A binder for this site on a cytochrome c from Pseudomonadota has a mixed surface to satisfy. Helices and loops bring nonpolar side chains close to charged ones and to stretches of polar backbone. Covering nonpolar surface releases water and is generally favorable, but covering a charged or polar group costs energy unless the binder supplies a partner for it.

The target sequence: MRAGWLSASIALLMPTPVLAGTGDVGRQLYEQRCAICHGADLRGTGPLAHKSNPPTIDLTAPPFRRRLATYPGVIVASVVLRPNGDLIPRVLRENNVHIPPHRWTADDLRAVDAYIRGYLRQHR

The starting binder, a 125-residue nanobody (VHH): QVQLQESGGGLVQPGGSLRLSCAASGFTVSTYLTGWFRQAPGKEREFVAASVSLFGVTNYADSVKGRFTISTDNAKNTVYLQMNSLNSGDTAVYYCAALRDLIPIPDFLERASYWGQGTQVTVSS

Predicted complex (target, then binder):
Amino acid sequence: MRAGWLSASIALLMPTPVLAGTGDVGRQLYEQRCAICHGADLRGTGPLAHKSNPPTIDLTAPPFRRRLATYPGVIVASVVLRPNGDLIPRVLRENNVHIPPHRWTADDLRAVDAYIRGYLRQHR
Amino acid sequence: QVQLQESGGGLVQPGGSLRLSCAASGFTVSTYLTGWFRQAPGKEREFVAASVSLFGVTNYADSVKGRFTISTDNAKNTVYLQMNSLNSGDTAVYYCAALRDLIPIPDFLERASYWGQGTQVTVSS
Repeated sequence: MRAGWLSASIALLMPTPVLAGTGDVGRQLYEQRCAICHGADLRGTGPLAHKSNPPTIDLTAPPFRRRLATYPGVIVASVVLRPNGDLIPRVLRENNVHIPPHRWTADDLRAVDAYIRGYLRQHR
Repeated sequence: QVQLQESGGGLVQPGGSLRLSCAASGFTVSTYLTGWFRQAPGKEREFVAASVSLFGVTNYADSVKGRFTISTDNAKNTVYLQMNSLNSGDTAVYYCAALRDLIPIPDFLERASYWGQGTQVTVSS
């Protein structure tokens, strides 16, 4: 009779998280910098949504979901490499809204991108 | 210490191609706004191309769209500019630039923290 060793691997369940701080940063940046146009619900319902031309889009709607699928970097490109560079600063200035400049790092952009994508996954 | 070193410039015939390299040290190129500018004699330095390779995003000056391609080799920490269908208007000193802060293209020229020494591209007729 062979005595078997029972290796009880107690997997220490690390209780948490990967998302501490990073998830919070993305939400805070969105609320501070995007929601004035896009709204807390991402539907283009913010106080300045209709002050831009073209009007603020609904990020939850199928057209944007399709664009995000075909151009995964579109959120980042819209913040950093956008072709209409001055639109957002001009709209804010014309409406007497002061939002201090933000020094966007790659981590900040990843956090906002993850926040928006996470919201879209949870809200069909 | 941060350094950018361009190479790959030279003399080329009209319609020819060159690939410029920008080897970086002291930072990771994939997370920075990186790009290429050029300055022809008697002209202001002008934007050519930019990317943030971590996110797979690029932008180009209208005059080079479809002819030039910016790319990155993260293993070599190097940014490239592939230049095809070159013409005399492309003759310039080409500069690599980098900025940690990811800002709109109009501000990149004024706010870039790091510049290479430049590499000459000459398109001879």

Residues are numbered sequentially along each chain, without an antibody numbering scheme. All structures here are computed, and each effect on binding is a judgment drawn from the predicted interface, with nothing measured. Each candidate is made from the running best and compared with it.

## Candidate 1: F55N

F55N replaces an aromatic ring in the binder's CDR2, one of its three binding loops, with a small polar amide. The starting design has no reliable placement on the target, so we cannot say what F55 touches.

In this binder, F55N is predicted to reduce binding. The variant is not reliably placed either. Losing a large nonpolar surface may matter, but no contacts are available to support that idea.

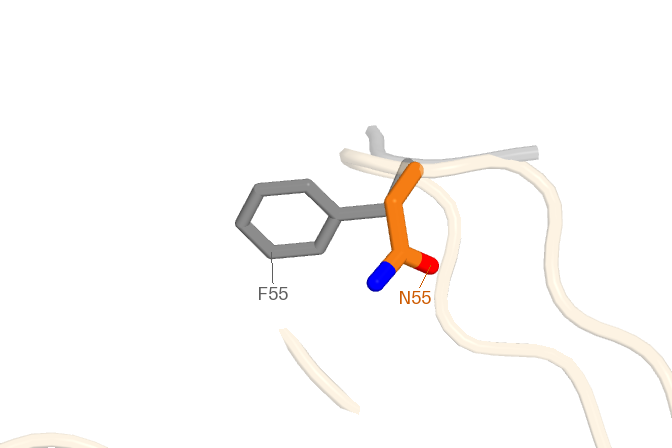
F55N with the old binder overlaid on the new pose, old side chain gray and new one orange; target residues, blue in these close-ups, are too distant to be drawn here. In every panel, a dashed line is a polar contact in that particular model; the text goes by what most predictions agree on, which may be fewer bonds.

## Candidate 2: F55R+R100N

F55R+R100N puts a positive charge in the binder's CDR2 and removes one from CDR3. Neither original residue has known partners.

The F55R+R100N variant loses predicted affinity. Its position on the target remains uncertain, and because the mutations arrive together, the loss cannot be assigned to either.

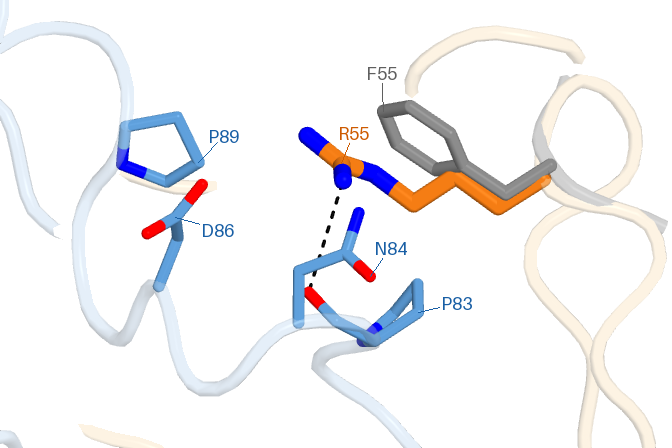
F55R with the old binder overlaid on the new pose, shown with target residues P83, N84, D86 and P89.

## Candidate 3: F55M

F55M keeps binder position 55 nonpolar but trades the rigid ring, whose contacts are undefined, for a flexible chain.

As for F55M, the binder is expected to end up binding worse. Again there is no trustworthy pose. Since methionine is also hydrophobic, the result suggests that phenylalanine offers something more specific, perhaps its shape.

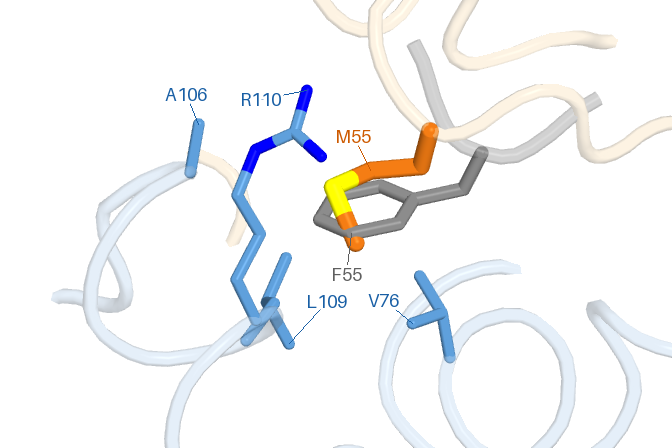
F55M with target residues V76, A106, L109 and R110.

## Candidate 4: L102Q

L102Q swaps a leucine in the binder's CDR3 for a polar residue of similar size. What L102 touches in the starting design is unresolved.

The L102Q variant's predicted affinity for the target decreases. The model cannot place Q102 with confidence, so a preference for leucine's nonpolar shape is only a tentative reading.

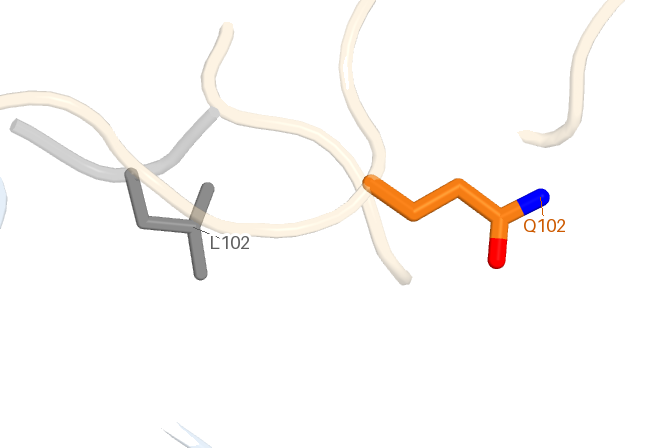
L102Q with the old binder overlaid on the new pose, with no target residue near enough to draw.

## Candidate 5: R100Q+I105R

R100Q+I105R moves a positive charge along the binder's CDR3 and gives up an isoleucine. Neither R100 nor I105 has dependable contacts to compare against.

In this binder, R100Q+I105R leaves predicted binding about the same. The pose is still unsettled. Both mutations could be harmless, or their effects could cancel, and the starting design stays the running best.

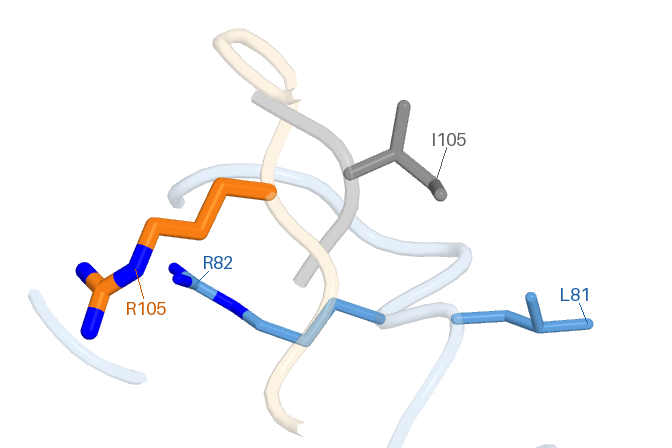
I105R with target residues L81 and R82.

## Candidate 6: F55L

F55L substitutes a smaller, branched hydrocarbon for the ring at binder position 55, where the partners remain unknown.

The F55L variant is predicted to lose affinity. No reliable contacts emerge, but leucine and methionine now agree, which strengthens the inference that hydrophobicity alone is insufficient here.

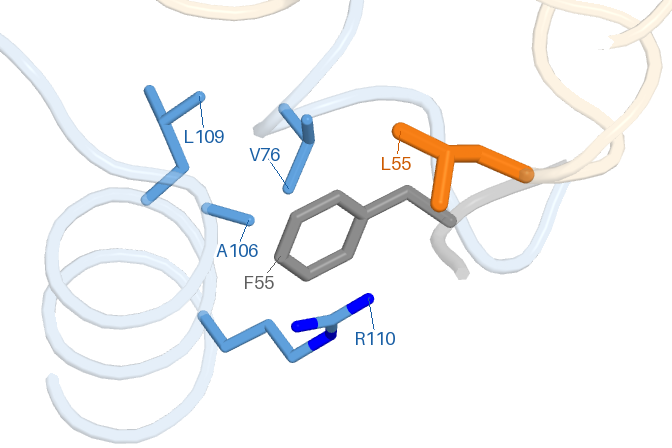
F55L with target residues V76, A106, L109 and R110.

## Candidate 7: V57W

V57W replaces a compact valine in the binder's CDR2 with the largest aromatic side chain. The valine has no established contacts.

With V57W, the binder ends up binding worse in the prediction. Tryptophan may be too bulky for the position, although the uncertain pose cannot demonstrate a clash.

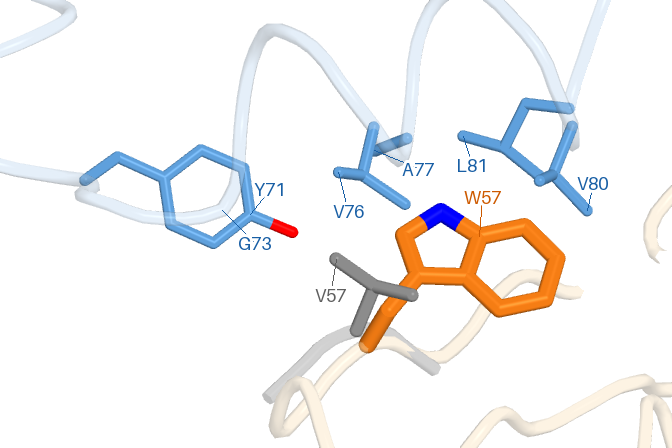
V57W with target residues Y71, G73, V76, A77, V80 and L81.

## Candidate 8: D101K

D101K reverses a charge in the binder's CDR3 from negative to positive. The starting model gives D101 no dependable partner.

The D101K variant's computed affinity decreases. Its placement is also unreliable. The site contains several arginines, so trading an acid for a base plausibly replaces attraction with repulsion.

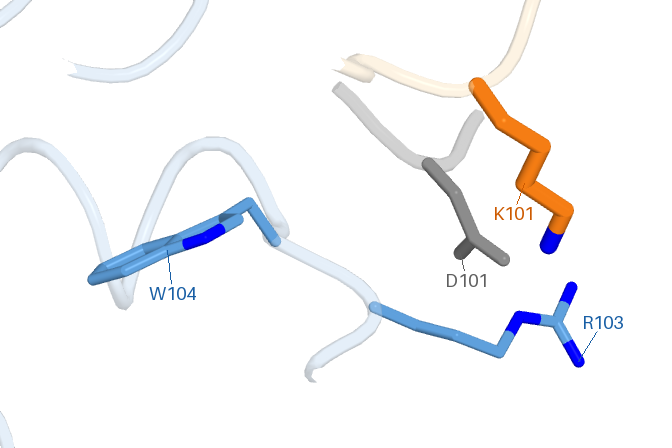
D101K with target residues R103 and W104.

## Candidate 9: F55Y

F55Y preserves the binder's aromatic ring and adds a hydroxyl at its tip. The surroundings of F55 are still undefined.

In this binder, F55Y is expected to reduce binding. Without a settled pose, there are no contacts to explain why so small an addition is unfavorable.

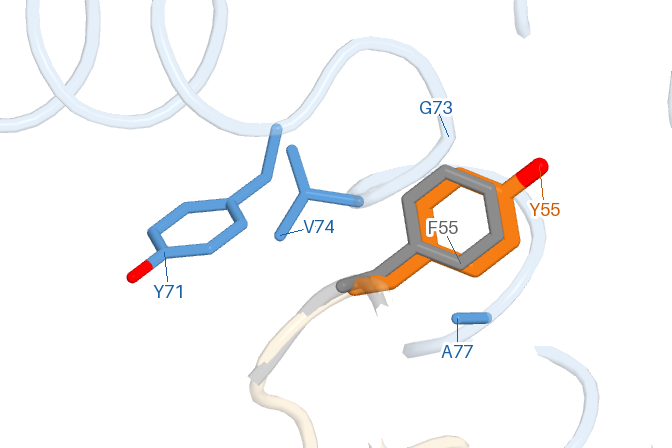
F55Y with the old binder overlaid on the new pose, shown with target residues Y71, G73, V74 and A77.

## Candidate 10: I103V

I103V shortens a side chain in the binder's CDR3 by one carbon while keeping its branch near the backbone. No contacts can be assigned to I103.

The I103V variant gains predicted affinity and becomes the running best. The binder now has a pose that can be interpreted, in which its V103 only grazes the target's V80. So slight a contact does not explain the gain. The smaller side chain may instead let CDR3 settle against the target.

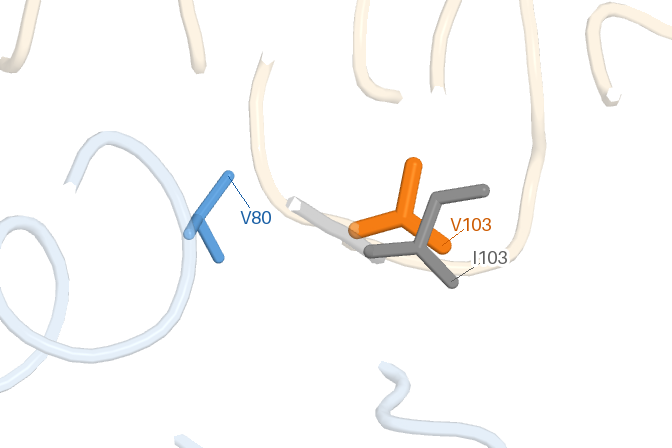
I103V with target residue V80.

## Candidate 11: L33Q+D101E

L33Q+D101E makes a CDR1 residue polar and lengthens an acid in CDR3. In the running best, the binder's L33 rests on the target's V80. Its D101 lies against the target's R103 and forms a salt bridge with it, a close pairing of opposite charges.

As for L33Q+D101E, the binder is predicted to bind better, and both mutations are carried forward. Q33 now packs against the target's L81, while E101 retains the packing and salt bridge with R103. Elsewhere, the binder's N59 stops packing on the target's L81, and its L102 stops packing on the target's W104.

Glutamate's extra reach might ease the charge pairing, or glutamine might suit its position better. Neither is tested alone, and the contacts do not clearly account for the gain. The salt bridge does offer a likely reason why D101K fares poorly.

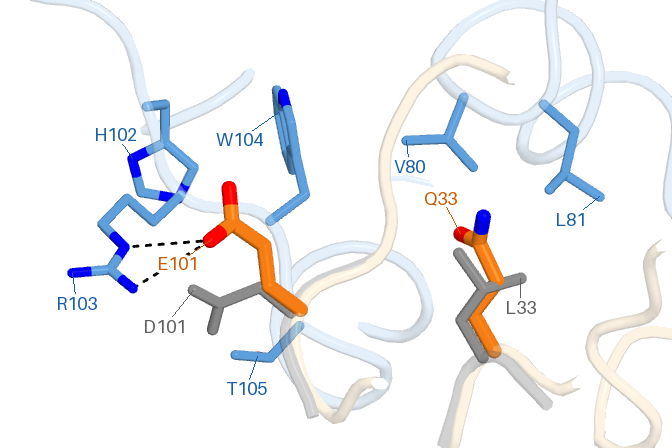
D101E and L33Q with target residues V80, L81, H102, R103, W104 and T105.

## Candidate 12: T31S+N59H

T31S+N59H removes a methyl group in CDR1 and introduces an imidazole ring in CDR2. The binder's T31 only brushes the target's A106, and its N59 hydrogen-bonds to the backbone of the target's L81.

The T31S+N59H variant's predicted affinity is roughly maintained, and the running best is unchanged. S31 remains in marginal contact with A106. H59 gives up the hydrogen bond and leans on the target's P83, so the new packing may compensate for the lost polar interaction.

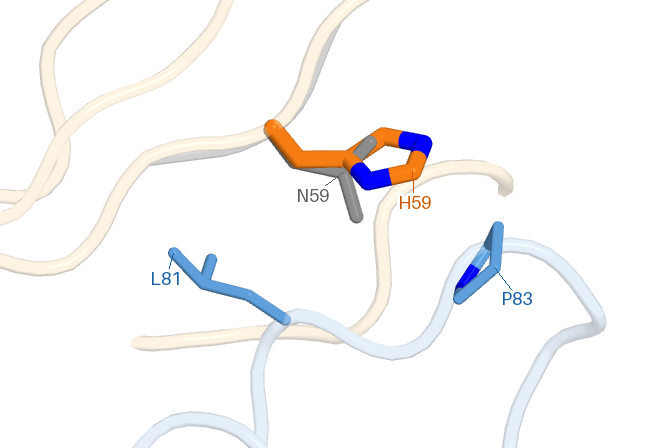
N59H with target residues L81 and P83.

## Candidate 13: F55Y

F55Y returns, this time in a binder with a defined pose. The binder's F55 sits against the target's V76, A106, L109 and R110, a largely nonpolar patch on helices.

In this binder, F55Y sharply reduces predicted binding. Y55 keeps its packing with V76, A106 and R110 and hydrogen-bonds to the backbone of A106 and R110. However, it loses L109, and the binder's V57 loses contact with the target's Y71.

Accommodating the hydroxyl probably shifts the ring and its loop, and helical backbone groups, usually already paired, offer little in return. A patch that closely fits phenylalanine would also explain the earlier losses at this position. Added hydrogen bonds need not mean a better interface.

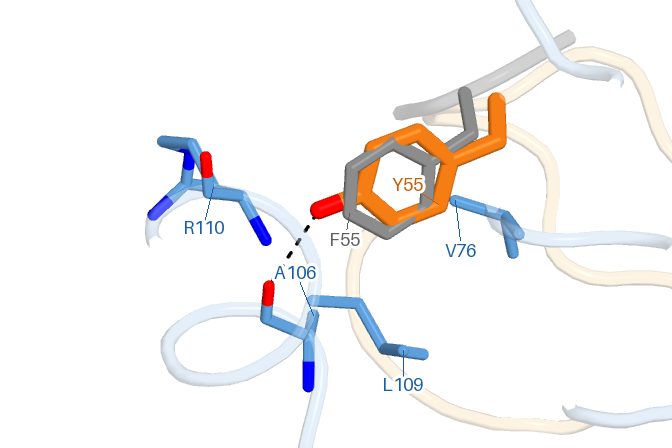
F55Y with target residues V76, A106, L109 and R110.

## Candidate 14: V57Y+L102I

V57Y+L102I enlarges one binder residue and moves the branch point of another. V57 packs against the target's Y71, G73 and L81. L102 contacts the target's V80, T105, A106 and L109, and its backbone hydrogen-bonds to that of the target's W104.

The V57Y+L102I variant loses a great deal of predicted affinity. Y57 retains only L81, while I102 loses T105 but keeps its other interactions. The damage also spreads: the binder's Q33 no longer packs on the target's L81, N59 loses its hydrogen bond to the L81 backbone, and the binder's P104 leaves the target's G85.

Losses across all three loops suggest that the binder has shifted. A bulky residue at 57 is a plausible cause, consistent with V57W, but L102I could contribute too.

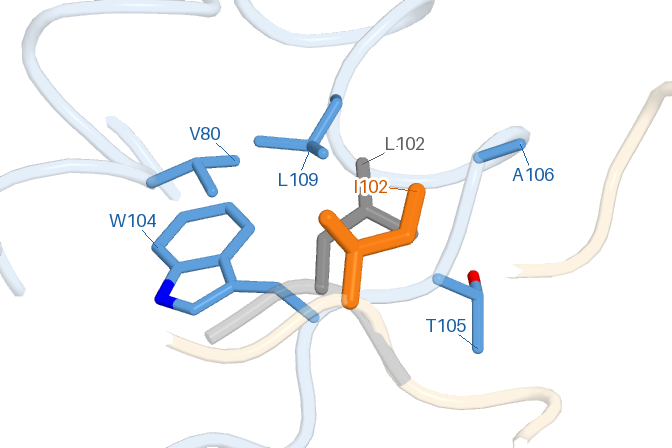
L102I with target residues V80, W104, T105, A106 and L109.

## Candidate 15: L54E

L54E places an acid next to F55 in the binder's CDR2. The original leucine makes only glancing contact with the target's A106 and R110.

With L54E, the binder is expected to bind better, and this variant becomes the running best. E54 forms a salt bridge with the target's R110, and the binder's P104 gains packing against the target's R82. The likely benefit is that an underused nonpolar side chain gives way to a partner for a nearby charge, while F55 keeps its contacts.

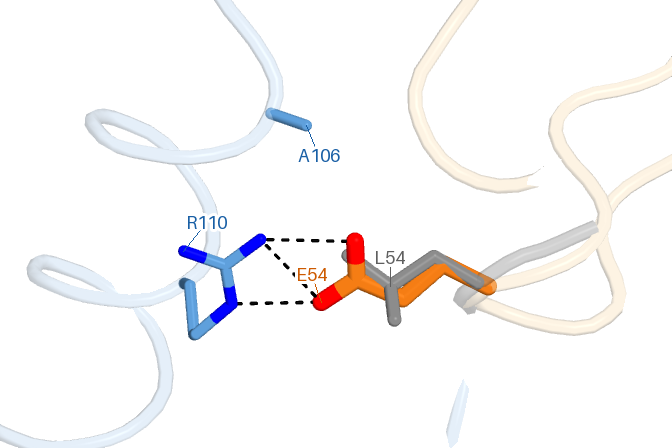
L54E with target residues A106 and R110.

## The resulting design

The best design overall carries L33Q+L54E+D101E+I103V. It is predicted to bind far better than the starting design, although confidence in its modelled interface is only moderate.

Its sequence: QVQLQESGGGLVQPGGSLRLSCAASGFTVSTYQTGWFRQAPGKEREFVAASVSEFGVTNYADSVKGRFTISTDNAKNTVYLQMNSLNSGDTAVYYCAALRELVPIPDFLERASYWGQGTQVTVSS

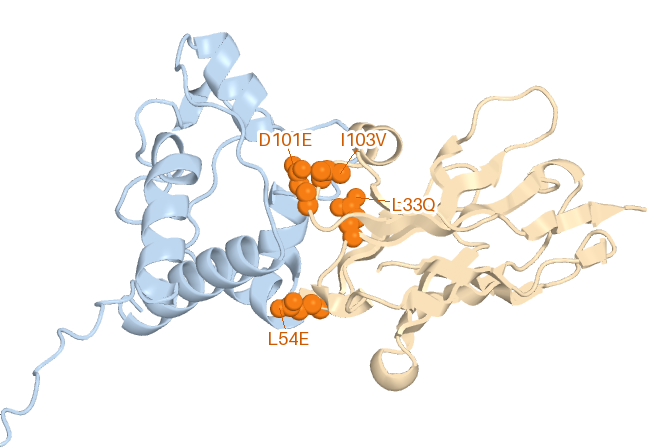
The final complex, with the target pale blue, the binder pale orange and the side chains that differ from the start as orange spheres.

## What this target favors

The predictions favor a closely fitted nonpolar center. The binder's F55 covers the target's V76, A106, L109 and R110, and every replacement tried fares worse. A compact V57 suits the target's G73, V76, A77 and L81. The binder's L102 packs on the target's V80, T105 and L109, while its Q33 and V52 help surround the target's L81.

Backbone pairing also holds CDR3 in the model. The binder's L102, V103 and I105 hydrogen-bond to the backbones of the target's W104, L81 and R82, respectively, with valine favored over isoleucine at binder position 103. The binder's P104, I105 and P106 cover the target loop from L81 to D86. The binder's N59 also bonds to the L81 backbone, though it appears replaceable.

Around this center, the predictions favor acids facing arginines: binder E54 with target R110, and binder E101 with target R103. The binder's R111 remains near that same R103, a possible repulsion that is untested. They argue against a positive charge at binder position 101, large aromatics at 57, glutamine at 102, and changes to the ring at 55, even one that adds hydrogen bonds.